The target is an APCDD1 domain-containing protein from a Deltaproteobacteria bacterium, possibly just one domain of it.

Target sequence: MNIRLAALIPFTFACGPKDAPVESAADSDAAPAALTGAELAGRWASGGCEAYDDGQGGKSYLTRDFTLTADTWTLDLGIFGDEACSYALFTVEITGPYTLGGLSQIVPGATEGDFAFGTIVWTAKDQGLADTFTGAGCGANAWEVDVPQDVSATGCIGVAHPIAECPTDHDVVALSNGQLFFGERITNMCEVDGRPKALGPFGLDPR

Starting nanobody, numbered sequentially like the target: DVQLQASGGGSVQAGGSLRLSCVASQNLSKMLYLGWYRQVPGSQRERVALILLVFRNVAGSVEGRFTISRDNAKNSIYLQMNNLKPEDSAVYYCRARGTTDYWGQGTQVTVSS

Predicted starting complex, target first:
């Protein structure tokens, strides 16, 4: 089983306690049209430290910062060792084009989106991880803390796939209550039939 | 200050299975990575498997055969080794890293043809 970096969300099926809205397509408006790139253009970022639980004793702590144009995306992803998102382990920058399709037939109020991987760049923030990435043969060079490495061709440790093996992240997007939501990441989104069947647990705030 | 005790090694015929255990003297939930490494005499210690947060990875040479897991309630890390081959013979070391690296003393695995 390969875990994709773009997923970064553990495969836990169940949401935690009902303290965060998973989705709210409750729809004060009848908005039958799919979203457009113009509607998504802008910067969208996590409201705080996002914690994900894998149901197997592991937790992931991250922040997401998307910059969207009408047809391109950049994700700046922070991955942390603590629930306050204060001890950085590594960061990820992904850039590429995207296209929007029609309304999802499965996720109410969501628009299908295909987010292509153009480049994937990692920066180690922890010396132990830098050494691990070097030993794993990620990128082209020995790793140093704070020195970016392009992992597009190699992937890294099964967290990022080589772009040639997973060129596109098949997702859904929705705007709800002023926040941008992507799909939950529990299926193989490298494949069209792995497109999410629900929105993720955290919305992104406009910046 | 964290003590790691590795166990579960032994001799087994090719095709067999072993399960290695590594018990920590303190809670592992604060560790940034957990792993299993192996070493044959005259070679450098090599990574076999790791857990980084929610991510799990095994080396290509053992993919499909070895599985790493953790049990926080027991302060333990496990390596399930299936379909063992003679080239898997080595001393296996567990690792836990927070701000400092901690290593177990190793457990010998010997796979006979």

All structures and outcomes here were computed rather than measured, with each effect judged by comparing predicted interfaces.

## Variant 1: CDR1 and CDR3

Y33->R + R97->P was a far poorer predicted binder than the starting design. Y33 had packed against the target's helical G128 and L129 and hydrogen-bonded to their backbone, while R97 rested on G128. The variant had no reliable docked structure, perhaps because both contacts with this helix were altered at once. The starting design remained the baseline.

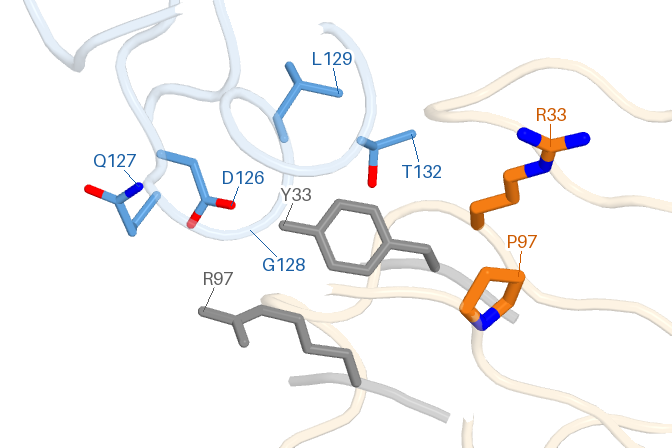
Y33->R + R97->P near target D126, G128 and L129, with old side chains in gray, new ones in orange and target residues in blue. In every panel, a dashed line is a polar contact in that particular model; the text counts only contacts that most of the models share.

## Variant 2: position 32

L32->Y outperformed the baseline in silico and replaced it. In CDR1, the leucine had packed against the target's Y87 and L89. Tyrosine kept those contacts, reached target L129 and formed a hydrogen bond with target D126. Its ring and hydroxyl seem well suited to a hydrophobic patch with an acid at the edge. The gain came even though the neighboring binder residue, Y33, lost its packing on the target helix and its hydrogen bond to G128.

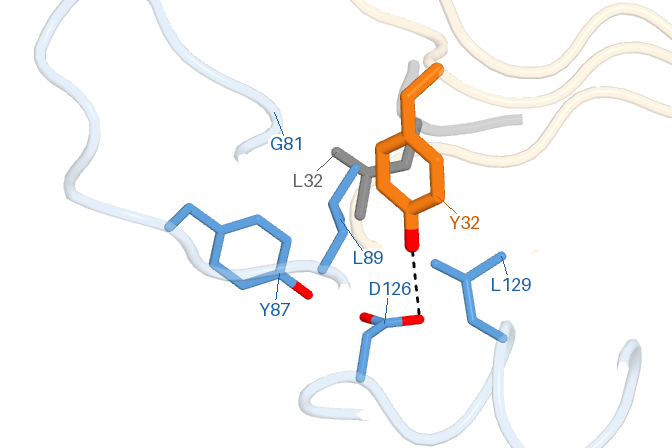
L32->Y with target Y87, L89, D126 and L129.

## Variant 3: position 53

L53->D ranked far lower and was dropped. This CDR2 leucine had lain against S60 and L89 on the target's strands. Aspartate stayed near S60 and picked up K59, but lost L89. The likely cost was trading hydrophobic packing for a charged group that prefers water, which the nearby lysine did not appear to repay.

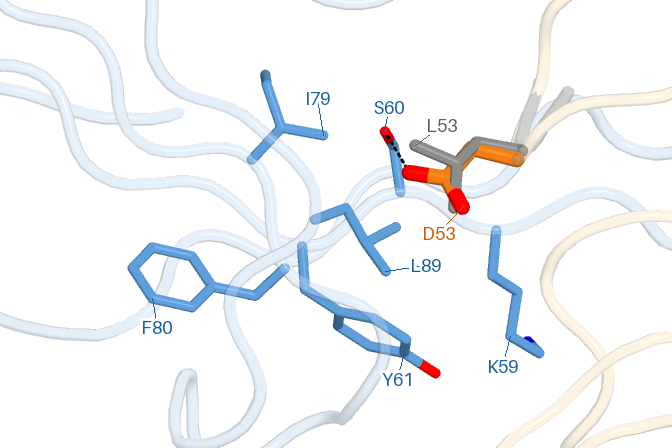
L53->D with target K59, S60 and L89.

## Variant 4: positions 32 and 50

Y32->N + L50->R was predicted to impair binding severely, leaving the baseline in place. No dependable pose emerged. Asparagine lacks the ring and reach with which Y32 had spanned target Y87, L89, D126 and L129. L50 had no consistent target contact, but a charge there may have disturbed the nanobody itself.

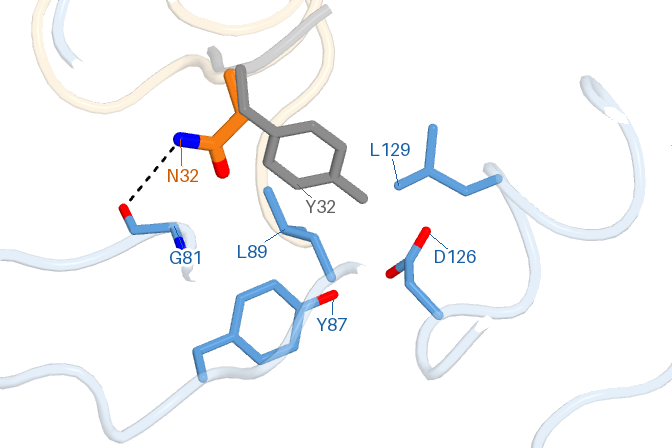
Y32->N with target Y87, L89, D126 and L129.

## Variant 5: positions 54 and 56

V54->A + R56->N underperformed in silico and was not kept. The CDR2 valine had nestled among target D54, G58, K59 and S60, and the smaller alanine reached only D54 and G58. Binder R56 had formed a salt bridge with target D54 and a hydrogen bond to the backbone of target Q56, whereas asparagine merely grazed target N2. Either set of losses could have caused the drop.

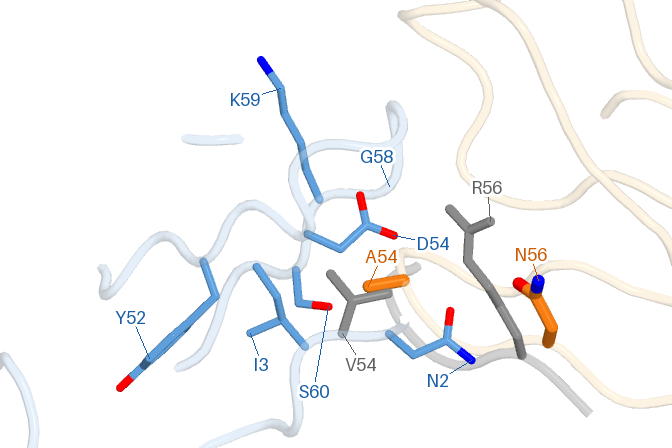
V54->A + R56->N with target N2, D54, G58, K59 and S60.

## Variant 6: positions 53 and 54

L53->P + V54->A was far inferior by the score, so the baseline stood. The complex could not be modelled with confidence. The original pair had covered target L89 and the stretch from G58 to S60. Both replacements offer less packing surface, and proline also restricts the backbone, which may have bent CDR2 out of shape.

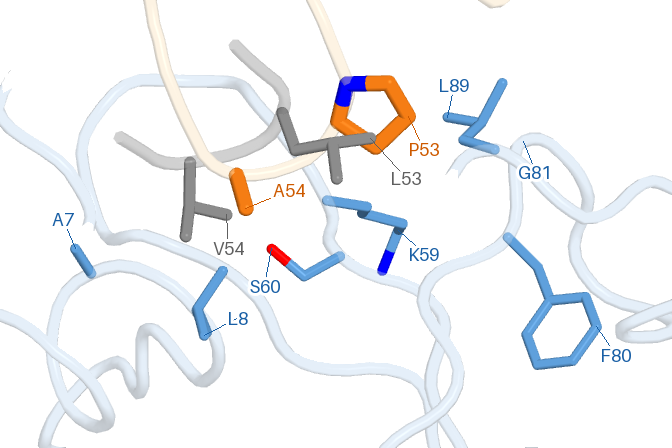
L53->P + V54->A with target K59, S60 and L89.

## Variant 7: positions 33 and 53

Y33->A + L53->F ranked far below the baseline and was discarded. Y33 had only brushed target T132, and alanine made no consistent contact. Phenylalanine kept target L89 and added I79 and F90 but left S60, while binder F55 lost target L8. The larger ring may have displaced CDR2, although the alanine's share of the damage is unknown.

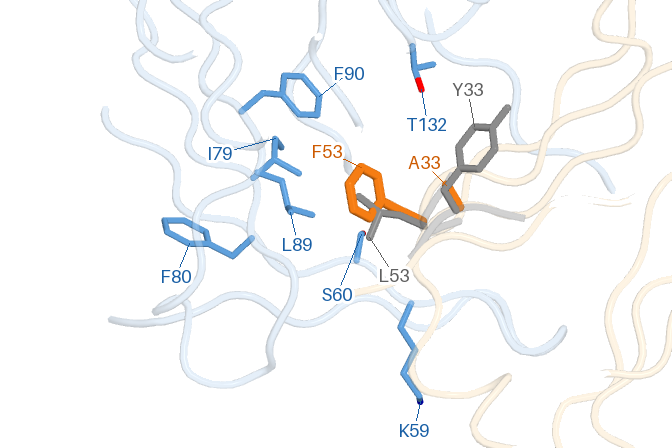
Y33->A + L53->F with target S60, I79, L89, F90 and T132.

## Variant 8: three changes in CDR2

V54->Y + F55->L + N57->G was a much poorer predicted binder and went no further. It produced no trustworthy pose. Tyrosine may have been too bulky for the valine's place beside target G58 and S60. The variant also removed the F55 ring, which had packed on target A7, L8 and V159, and put a flexible glycine where binder N57 had lightly touched target I157 and G158.

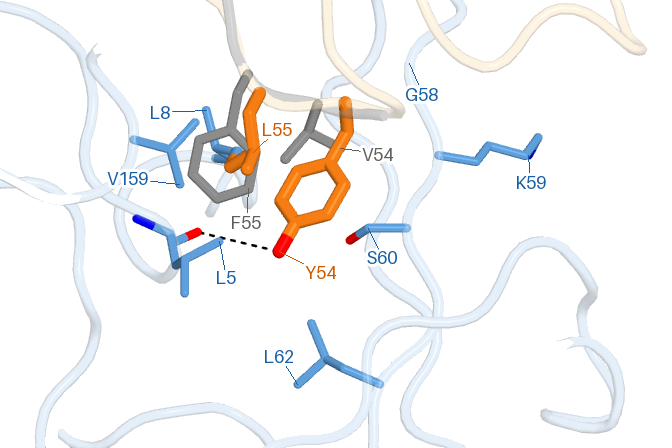
V54->Y + F55->L with target L8, G58, K59, S60 and V159.

## Variant 9: positions 53 and 54

L53->I + V54->N underperformed badly in silico, and the baseline held. Isoleucine kept the leucine's partners, target S60 and L89. Asparagine hydrogen-bonded to target S60 but gave up the valine's packing on K59 and S60. Elsewhere, binder F55 lost target L8, while binder Y33 and L52 gained target T132 and I157, respectively. These mixed shifts do not readily explain so large a fall.

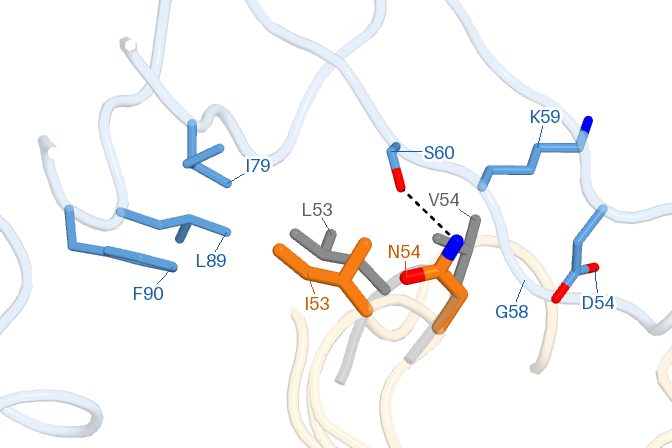
L53->I + V54->N with target D54, G58, K59, S60 and L89.

## Variant 10: positions 32, 52 and 53

Y32->D + L52->I + L53->I ranked far lower and was set aside. With no credible pose to inspect, the cause is uncertain. Aspartate removed the Y32 ring and may have brought a negative charge close to target D126. The isoleucines also changed the shape of side chains that had packed on target L129, S60 and L89.

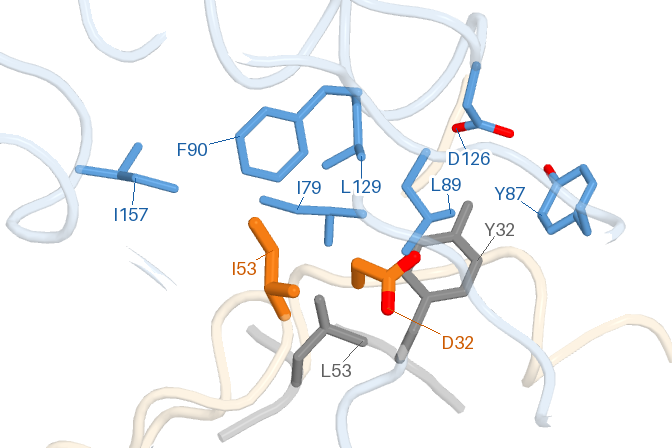
Y32->D + L53->I with target Y87, L89, D126 and L129.

## Variant 11: positions 58 and 98

V58->Y + G98->R was predicted to improve binding and became the baseline. Neither original residue had a consistent target contact. The CDR2 tyrosine still had none, and the CDR3 arginine only skimmed target Y87.

The benefit may have been indirect. Binder N57 now packed on target I157 and hydrogen-bonded to its backbone, and binder T99 settled against target Y87. Meanwhile, binder F55 lost target L8, and binder R56 lost its hydrogen bond to target Q56.

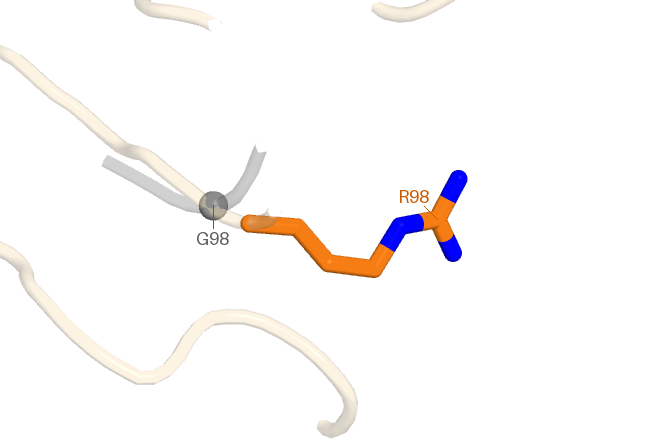
G98->R, with no target residue close enough to be drawn.

## Variant 12: positions 55 and 95

F55->Y + R95->G was markedly inferior by the score and was not adopted. F55 had packed on target P10 and V159. Tyrosine kept V159 but swapped P10 for L5, perhaps because its hydroxyl fitted poorly in these hydrophobic surroundings. In CDR3, glycine erased the light contact of R95 with target G128 and T132 and may have loosened the loop. Binder Y32 also lost target L129.

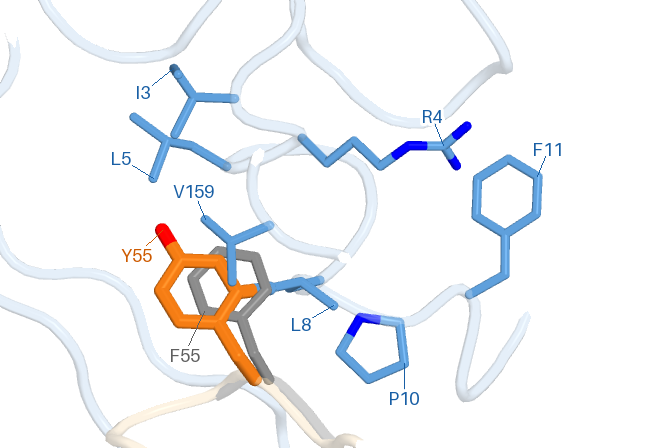
F55->Y with target L5, P10 and V159.

## Variant 13: position 97

R97->Y was a poorer predicted binder, so the arginine stayed. It had formed a salt bridge with target D126 and packed on G128. Tyrosine packed against and hydrogen-bonded to both, but could not supply the charge. Binder Y32 also shifted, gaining target G81 while losing L129 and its hydrogen bond to D126, and binder T99 left target Y87. The acid appears to favor a positive partner that leaves Y32 undisturbed.

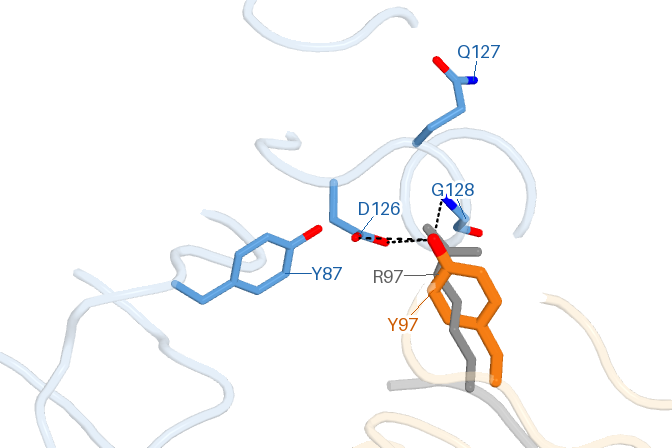
R97->Y with target Y87, D126 and G128.

## Variant 14: positions 52 and 95

L52->A + R95->H ranked far beneath the baseline and was rejected. No convincing complex was predicted. Alanine removed most of the side chain that had packed on target L129, and histidine is shorter and usually less charged than the arginine that had approached target G128 and T132. Either could have weakened the fit against this helix.

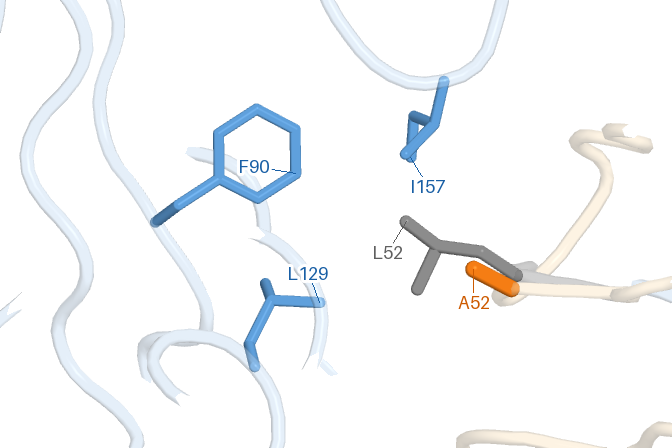
L52->A with target F90, L129 and I157.

## Variant 15: positions 54, 56 and 57

V54->T + R56->Y + N57->D outperformed the baseline in silico and was carried forward. Threonine, close to valine in shape, lost target F11 but kept packing on D54, G58, K59 and S60, and added a hydrogen bond to S60. Unlike the earlier asparagine, it made that bond while still packing on K59 and S60, which may have helped.

Binder Y56 only grazed the target, so the arginine's salt bridge with target D54 was dispensable in this combination. Binder D57 kept target I157, added G158 and moved the backbone hydrogen bond to G158. Binder Y33 regained target L129, while framework R70 lost a hydrogen bond to target G57. No single change can be credited.

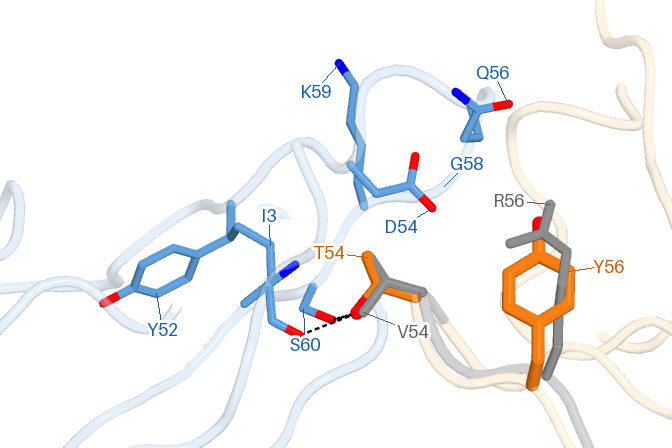
V54->T + R56->Y with target D54, Q56, G58, K59 and S60.

## Variant 16: positions 33 and 52

Y33->L + L52->V ranked higher and became the new baseline. Both original residues had packed on target L129. Leucine kept only the tyrosine's contact with target T132, while valine packed on target I157 instead. Binder R95 gained a hydrogen bond to the backbone of target G128. Together, the smaller hydrophobic side chains may have let the helix settle closer to CDR3.

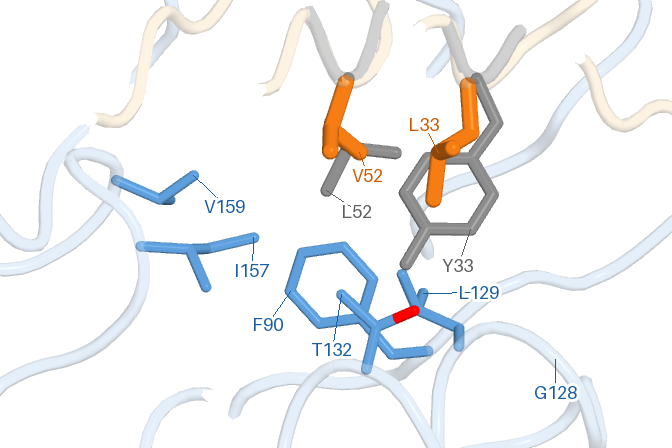
Y33->L + L52->V with target G128, L129, T132 and I157.

## The final design

Variant 16 was the best overall, ranking far above the start with a confidently predicted interface. It carried L32->Y + Y33->L + L52->V + V54->T + R56->Y + N57->D + V58->Y + G98->R.

Final sequence: DVQLQASGGGSVQAGGSLRLSCVASQNLSKMYLLGWYRQVPGSQRERVALIVLTFYDYAGSVEGRFTISRDNAKNSIYLQMNNLKPEDSAVYYCRARRTTDYWGQGTQVTVSS

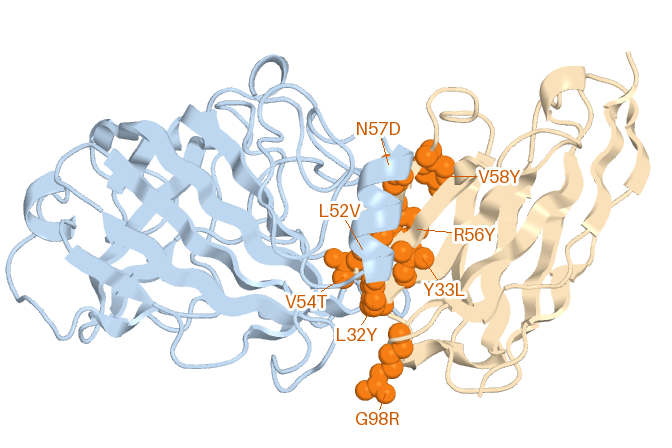
The final complex, with the target in pale blue, the binder in pale orange and side chains that differ from the start as orange spheres.

## What the target wants

Around the target's helix, the predictions favor tyrosine at binder position 32, covering target Y87, L89 and L129 and hydrogen-bonding to D126. They also favor arginine at 97 for a salt bridge to that same acid. Binder R95 ended up hydrogen-bonding to target G128 and T132, and both variants that replaced it ranked far lower, though each included another change.

In CDR2, the predictions favor leucine at 53 against target S60 and L89, a compact branched residue such as threonine at 54 beside target G58 to S60, and phenylalanine at 55 against target I9 and V159. Leucine at 33 and valine at 52, tested together, supplied modest hydrophobic packing on target T132 and I157.

The clearest things to avoid are aspartate at 53 and tyrosine at 97, each tested alone. Combined changes also argue against small polar residues at 32, any of the other replacements tried at 53, and alanine, asparagine or tyrosine at 54. Extra hydrogen bonds did not guarantee better predicted binding when packing or charge pairing was given up for them.